The target was a DUF4154 domain-containing protein from Acinetobacter, possibly a single domain of it. The site, a surface of helices and adjoining loops, was addressed with a 120-residue nanobody.

Target sequence: MLSQLATAGYTHNPYSLTLAILSYTKWNSQKPLFCVLEDRDVALVFQQEIQHKKYSFNVKSISERDLNNNSCDIIFFSQNISFAQQNNIIKNSFRPFMLSFTMNSTECEGLIIFCLYKRKDQYTFNLNLDSLSRSKLHIDPRVLLLAKNMEGI

Starting nanobody: QVQLQESGGGLVQPGGSLRLSCTASESILLLYSMGWYRQISGKERELVARIKTQDGSTDYSDSVKGRFTITRDNTKNTVYLQMNSLKRGDTAVYYCNAIQGPYPSGGEIWGQGTQVTVSS

Predicted structure:
Amino acid sequence: MLSQLATAGYTHNPYSLTLAILSYTKWNSQKPLFCVLEDRDVALVFQQEIQHKKYSFNVKSISERDLNNNSCDIIFFSQNISFAQQNNIIKNSFRPFMLSFTMNSTECEGLIIFCLYKRKDQYTFNLNLDSLSRSKLHIDPRVLLLAKNMEGI
Amino acid sequence: QVQLQESGGGLVQPGGSLRLSCTASESILLLYSMGWYRQISGKERELVARIKTQDGSTDYSDSVKGRFTITRDNTKNTVYLQMNSLKRGDTAVYYCNAIQGPYPSGGEIWGQGTQVTVSS
Repeated sequence: MLSQLATAGYTHNPYSLTLAILSYTKWNSQKPLFCVLEDRDVALVFQQEIQHKKYSFNVKSISERDLNNNSCDIIFFSQNISFAQQNNIIKNSFRPFMLSFTMNSTECEGLIIFCLYKRKDQYTFNLNLDSLSRSKLHIDPRVLLLAKNMEGI
Repeated sequence: QVQLQESGGGLVQPGGSLRLSCTASESILLLYSMGWYRQISGKERELVARIKTQDGSTDYSDSVKGRFTITRDNTKNTVYLQMNSLKRGDTAVYYCNAIQGPYPSGGEIWGQGTQVTVSS
């Protein structure tokens, strides 16, 4: 019987996990643009968490149509857009130094860099190394410890 | 996703001592810094002491210098605040704080707070 500290609320939150991952990325911008594709409710959740934890990201919900008119530093796909469509969006909108997240794939085979998924009531991720390499982003390798802790050992 | 658990608060007489503990749920090497803030009733939360996890360098507010000492134990993922020569003005809720990641611009993490009351 562990205390209730190691359970539930925080570790079940994919949005907190996303923001923790971003803490290991070296950003060139003082206020990176965090774009949530076509999901205003998810964008509001990120906005609250960003303000609460004092991150310096500028978050907004953005349509696919407006994506090429914005210089998004981060693109987050919630579950409302299929994985196939997400990859097409990235293919058509690729820019160096752009970090991408999805919740619609565990295998992370495609063009998206981080793929979040739920295992045994906790969120974790797989990382697509080829996509990361193409992005030219620098991510501190300690980010991988976030995945190991969530997979249970 | 690092969580912070505080302990060690309580009631103490002026001139007395307390030691606060804050344990992280993950390795503190994942963090840029850990430290303590306090909120005196009716005032804004203020820094008390901070330690950078990489090199152990410390920073103290002027009001506690010479009386409080922050230390760490990397093997227990814990930082301590030794509070000596306590004054009634030290009465506050003390919060553990950390910065996620290797950079000072990382996200803030807060504990739940522990009450310290200095009263005769």

Numbering is sequential along each chain and follows no antibody scheme. All structures and changes in binding were computed, not measured.

Initially, binder Leu30 in CDR1 rested against target Tyr24 and Leu145. In CDR3, binder Gln100, Pro102 and Tyr103 gathered around target Tyr24, while binder Glu108 paired with the backbone of target Lys53.

## Mutant 1

The binder was altered by tryptophan in place of Gln54 (CDR2) and isoleucine in place of Gly106 (CDR3). Its predicted grip was thereby loosened. Gln54 had lacked a stable partner, whereas tryptophan reached target Arg142 and Leu145; isoleucine pressed against target Ser23 and Tyr55, which glycine had only grazed. However, the binder shifted, losing hydrogen bonds to target Arg142 and Tyr24, which may have outweighed the added packing. The starting design was retained.

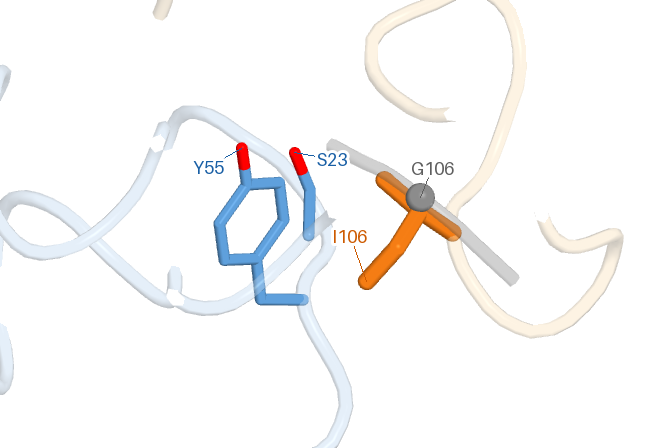
Isoleucine (orange) in place of Gly106 (gray), with target Ser23 and Tyr55 (blue). Here and below, any dashes link polar atoms that lie close in one sampled model; the text goes by what most predictions agree on, which may be fewer bonds.

## Mutant 2

Applied together, phenylalanine in place of Leu31 (CDR1) and isoleucine in place of Gln100 (CDR3) were predicted to be beneficial for binding. Position 31 made no lasting contact either way. Position 100 kept target Ala20 but exchanged target Ser23 and Tyr24 for Tyr55, a setting that plausibly suited a nonpolar side chain. The binder moved, bringing its N-terminus against target His52 and Lys53. Both mutations entered the running best, their contributions unresolved.

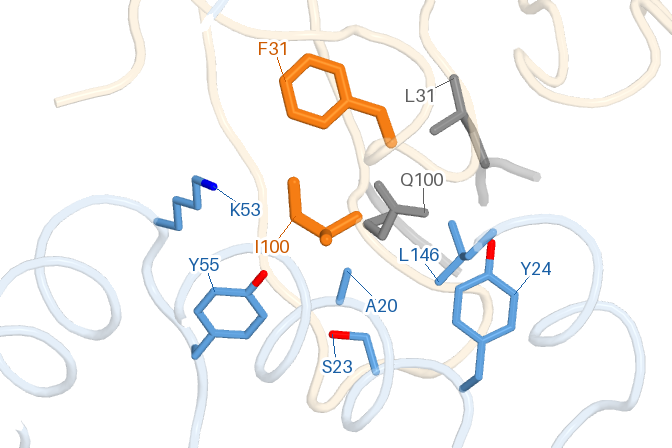
Isoleucine in place of Gln100 and phenylalanine in place of Leu31, with target Ala20, Tyr24 and Tyr55.

## Mutant 3

Threonine in place of Tyr103, alanine in place of Gly106 and leucine in place of Ile109, all in CDR3, greatly reduced predicted binding relative to the running best. Tyr103 had lain along target Tyr24, Thr25 and Lys26 and hydrogen-bonded to target His138; Ile109 had touched target Lys53. No reliable complex emerged. Loss of the aromatic ring was a possible cause, though not isolated.

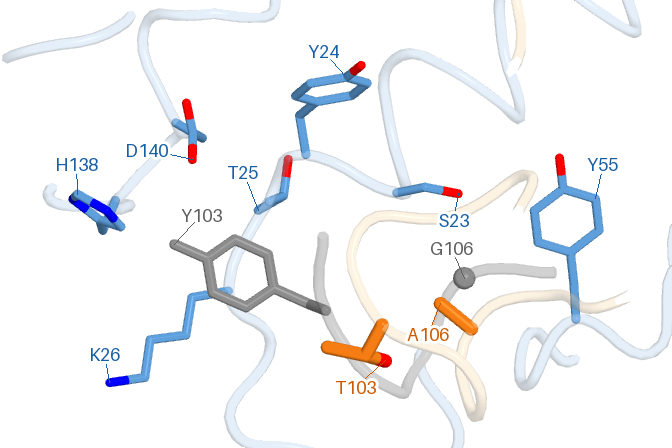
Threonine in place of Tyr103 and alanine in place of Gly106, overlaid near target Ser23, Tyr24 and Lys26.

## Mutant 4

Introduced into CDR1, arginine in place of Leu30 compromised the predicted affinity. Leucine had nestled among target His12, Leu17 and Ala20, a largely nonpolar patch probably ill suited to a charge. Arginine lay against target Leu146 instead, and the displaced binder lost its contacts with target His52 and a salt bridge to target Lys53. The mutant was set aside.

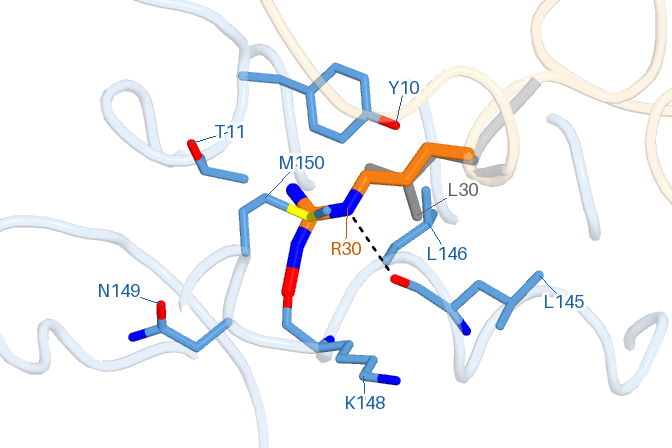
Arginine in place of Leu30, overlaid near target Leu145, Leu146 and Lys148.

## Mutant 5

With proline in place of Ile100, the binder was expected to grip far more loosely than the running best. Isoleucine had bridged target Ala20 and Tyr55, but the mutant could not be placed reliably. Proline probably both shortened that reach and constrained the CDR3 backbone.

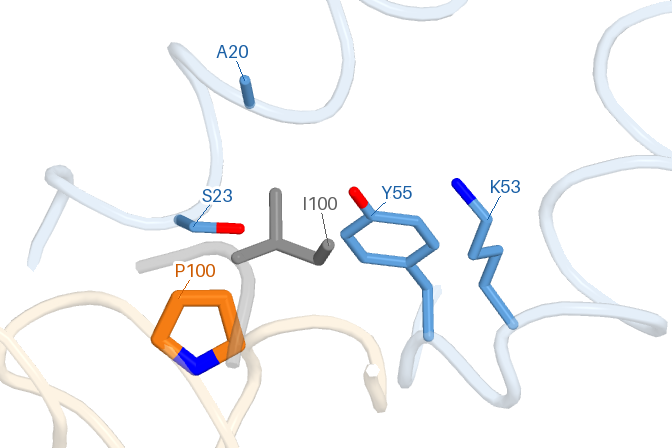
Proline in place of Ile100, with target Ala20 and Tyr55.

## Mutant 6

Histidine in place of Tyr103 and aspartate in place of Gly107 weakened computed binding severely, leaving the binder's orientation uncertain. Histidine offered a smaller ring to target Tyr24 through Lys26, while aspartate added bulk and charge where glycine had skimmed target Ser23 and Lys53 through Tyr55. Either could have been responsible.

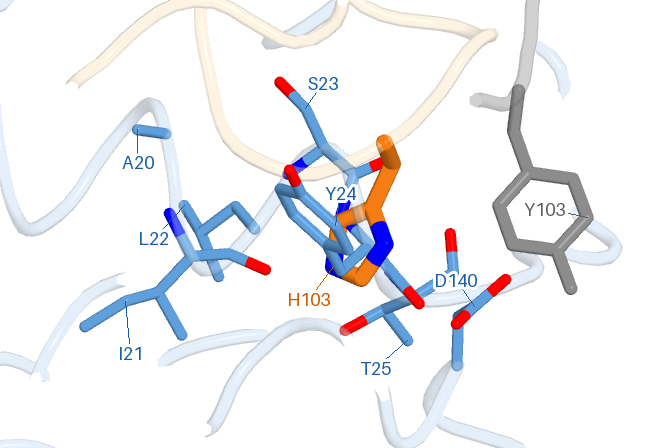
Histidine in place of Tyr103, overlaid near target Ser23, Tyr24 and Thr25.

## Mutant 7

The binder was altered by phenylalanine in place of Tyr103. Its predicted grip was greatly loosened, and no credible complex was found. Only the hydroxyl had been removed, suggesting that the hydrogen bond to target His138, or the polarity of the ring's tip, mattered in this background.

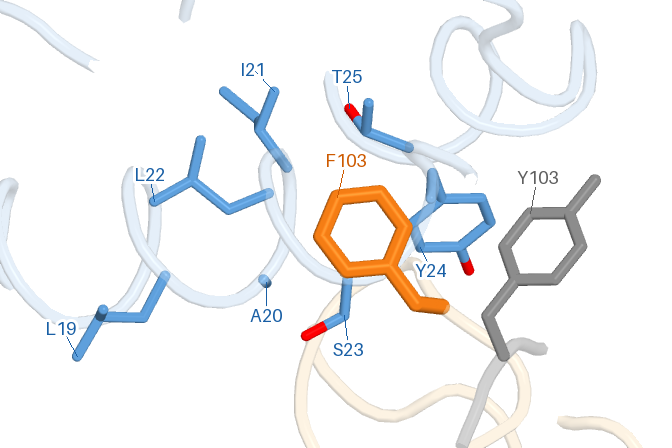
Phenylalanine in place of Tyr103, overlaid near target Ser23, Tyr24 and Thr25.

## Mutant 8

Applied to CDR3, glutamine in place of Tyr103, arginine in place of Ser105 and glutamate in place of Gly107 were predicted to be highly detrimental. Ser105 had paired backbone to backbone with target Ser56. Without a dependable model, loss of the tyrosine could not be distinguished from crowding by the long, charged side chains.

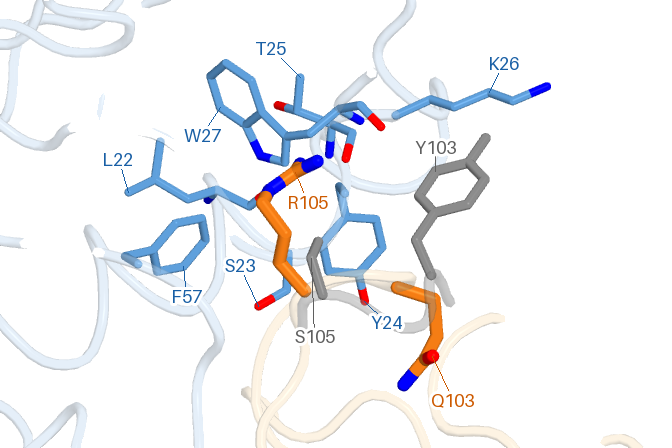
Glutamine in place of Tyr103 and arginine in place of Ser105, overlaid near target Tyr24, Trp27 and Phe57.

## Mutant 9

Relative to the running best, serine in place of Gly107 reduced predicted binding. Where glycine had made only glancing contact, serine leaned on target Lys53 and Tyr55 and hydrogen-bonded to the Lys53 backbone. Yet binder Gln1 and Val2 released target His52 and Lys53, so the local gain apparently carried a greater cost elsewhere.

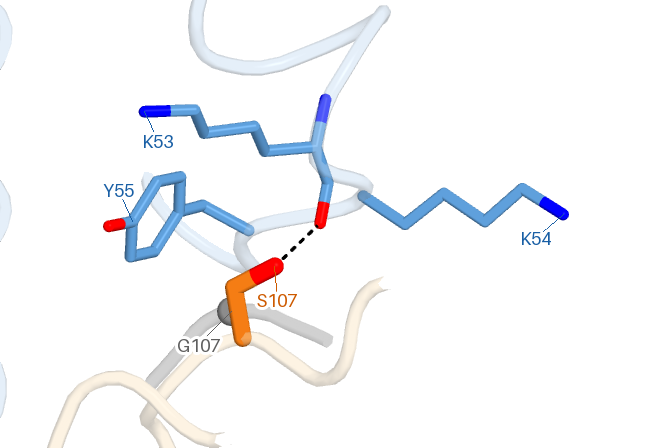
Serine in place of Gly107, with target Lys53, Lys54 and Tyr55.

## Mutant 10

Introduced alone, valine in place of Gly106 severely compromised the computed affinity and gave no trustworthy placement. Glycine had brushed target Ser23, Lys54 and Tyr55. A branched side chain may have been incompatible with the available space or the loop's conformation.

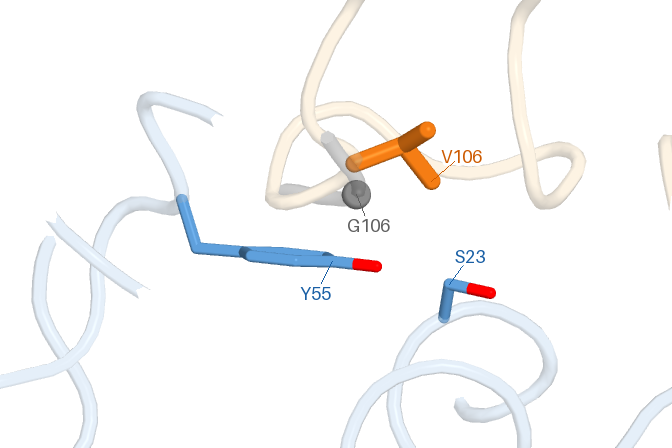
Valine in place of Gly106, with target Ser23 and Tyr55.

## Mutant 11

With alanine in place of Gly106, the binder was expected to grip about as tightly as the running best. The light contacts with target Ser23, Lys54 and Tyr55 persisted, and binder Tyr103 also met target Asp140. A methyl group thus seemed tolerable, implicating the other mutations in mutant 3. Glycine was retained.

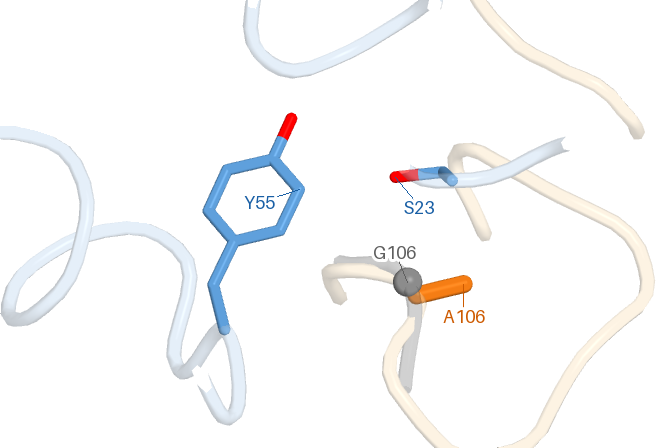
Alanine in place of Gly106, with target Ser23 and Tyr55.

## Mutant 12

Histidine in place of Ser27, arginine in place of Leu30 and asparagine in place of Ser105 strengthened predicted binding. The binder repositioned, and in CDR1 position 27 left target Tyr10 for Met150 and a hydrogen bond to the backbone of target Ile153. Arg30 left the leucine's patch to lie along target Tyr10, Leu146 and Met150, bonding to the backbones of target Leu145 and Lys148. In CDR3, Asn105 kept the pairing with target Ser56, fitted against target Trp27 and Phe57, and added hydrogen bonds to the target backbone at Ser29, Gln30 and Ser56.

All three side chains can donate hydrogen bonds, which plausibly suited exposed backbone carbonyls. Arginine alone had been unfavorable, so its effect appeared to depend on context. This mutant became the running best.

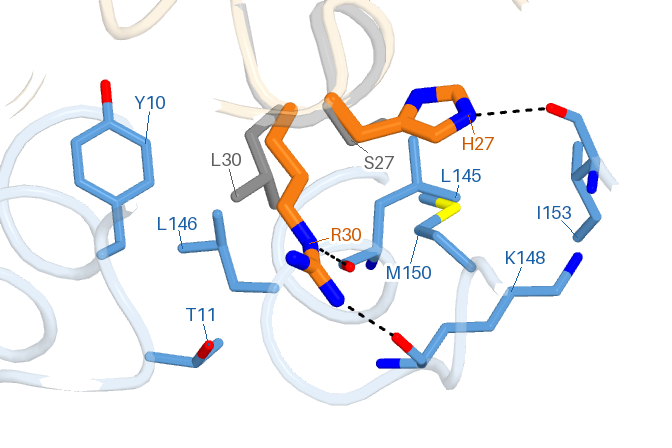
Arginine in place of Leu30 and histidine in place of Ser27, overlaid near target Tyr10, Leu146, Met150 and Ile153.

## Mutant 13

The binder was altered by tryptophan in place of His27 and threonine in place of Pro102. Its modelled grip was sharply loosened, with no well-defined complex. Tryptophan may have fitted poorly beside target Met150 and Ile153, or threonine may have relaxed CDR3 where the rigid proline had met target Tyr24 and Asp140.

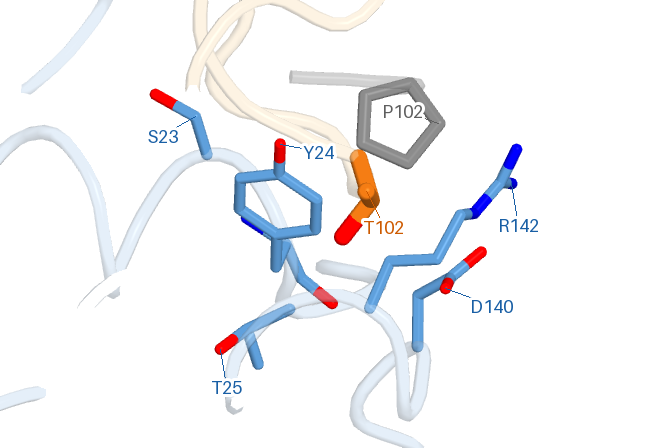
Threonine in place of Pro102, overlaid near target Tyr24 and Asp140.

## Mutant 14

Applied together, glutamate in place of Tyr32 (CDR1) and methionine in place of Gly106 were predicted to be strongly detrimental. Tyr32 had rested against target Arg142. Although glutamate could in principle pair with that arginine, no convincing arrangement emerged. The missing ring and the bulk at position 106 were both plausible causes.

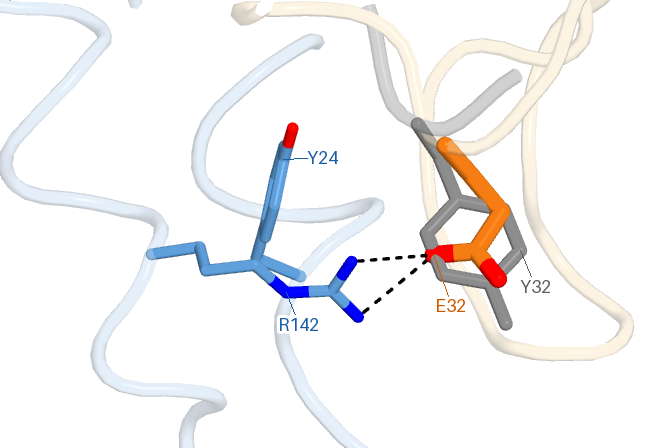
Glutamate in place of Tyr32, with target Tyr24 and Arg142.

## Mutant 15

Leucine in place of Phe31, restoring the starting residue, improved predicted binding relative to the running best. Phenylalanine had pressed on target Tyr10, which leucine scarcely reached. Meanwhile binder Gln1 gained contacts with target Ala8 and Glu49, and binder His27 settled against target Ile153. The smaller side chain may have let its surroundings seat better, and it was carried forward.

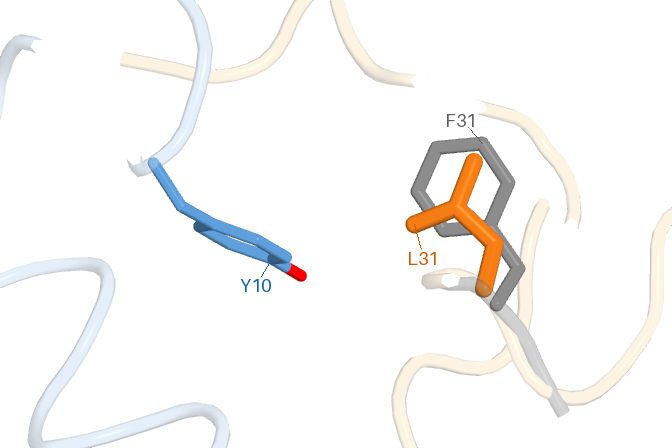
Leucine in place of Phe31, with target Tyr10.

## Mutant 16

Introduced together, serine in place of His27, leucine in place of Arg30 and proline in place of Asn105 badly compromised the predicted affinity. Position 27 disengaged, and Leu30 retained only target Leu146. Proline still touched target Trp27 and Phe57 and paired with target Ser56. All three positions lost their side-chain hydrogen bonds to the target backbone, a likely reason for the decline.

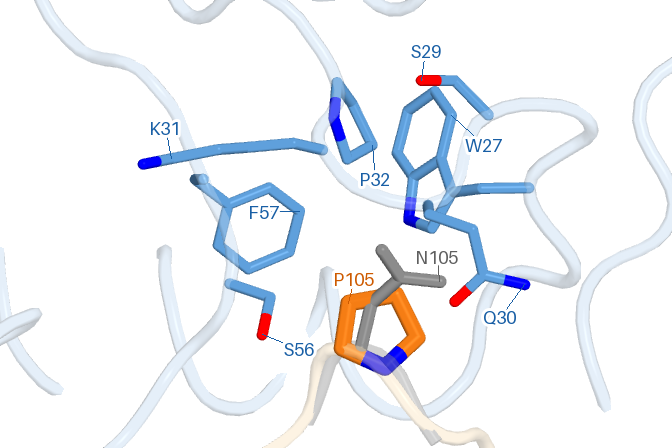
Proline in place of Asn105, with target Trp27, Ser56 and Phe57.

## Mutant 17

With aspartate in place of Glu26 (CDR1), leucine in place of Ile100 and serine in place of Asn105, the binder was expected to grip far more loosely than the running best. Position 26 traded target Gly9 and Tyr10 for Thr11, position 100 lost target Ala20, and serine kept only target Phe57 and the Ser56 pairing. Each mutation was conservative, suggesting that length and shape mattered beyond chemical class.

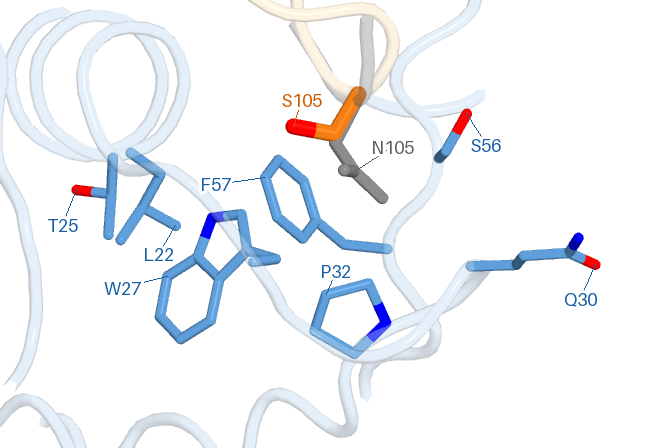
Serine in place of Asn105, with target Trp27, Gln30, Ser56 and Phe57.

## Mutant 18

Tyrosine in place of Gly106 and glutamine in place of Glu108 weakened computed binding greatly. Tyrosine, like glycine, only grazed target Ser23, Lys54 and Tyr55, and glutamine preserved the backbone pairing with target Lys53. These local contacts did not explain the result, although contacts with target Ala8, Glu49 and Ile153 were lost elsewhere.

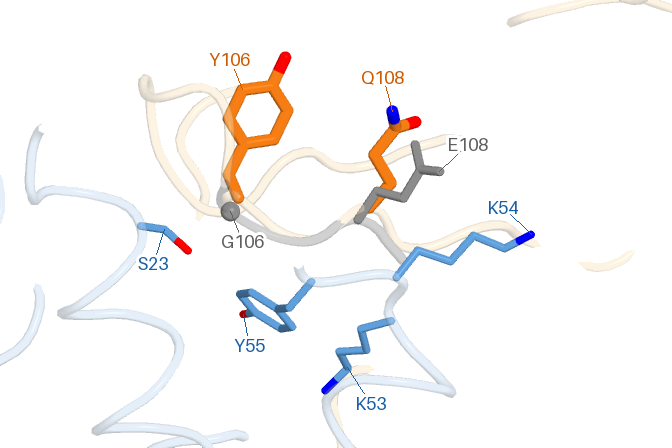
Tyrosine in place of Gly106 and glutamine in place of Glu108, with target Ser23, Lys53 and Tyr55.

## Final design

Mutant 15 was the best overall and was predicted to bind far better than the starting nanobody, from which it differed by His27, Arg30, Ile100 and Asn105.

Final sequence: QVQLQESGGGLVQPGGSLRLSCTASEHILRLYSMGWYRQISGKERELVARIKTQDGSTDYSDSVKGRFTITRDNTKNTVYLQMNSLKRGDTAVYYCNAIIGPYPNGGEIWGQGTQVTVSS

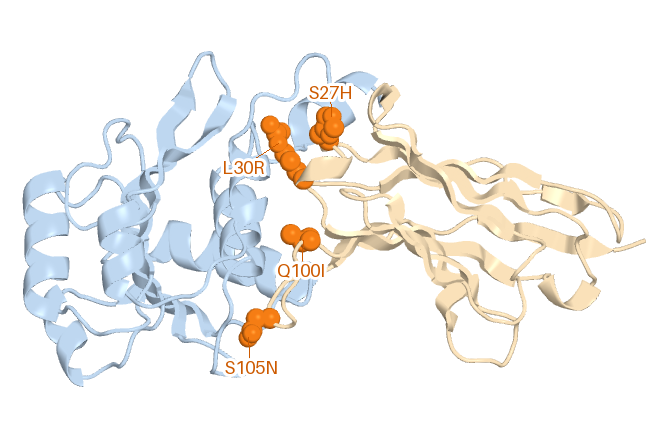
The final complex, with the target pale blue, the binder pale orange and the mutated side chains as orange spheres.

In CDR3, the predictions favored a branched, nonpolar isoleucine at position 100 against target Ala20 and Tyr55, proline at 102 and tyrosine at 103 beside target Tyr24, and an asparagine amide at 105 bonding to target loop backbones. In CDR1, they favored glutamate at 26 reaching target Tyr10, leucine over phenylalanine at 31, and the donors histidine and arginine at 27 and 30 along the target's C-terminal backbone. The gains at 27, 30 and 105 were established only as a set.

The predictions disfavored proline at 100, every tested replacement of Tyr103 or Gly107, and the residues larger than alanine tried at 106. Added local contact was not enough in itself, and had to be weighed against what the rest of the interface gave up.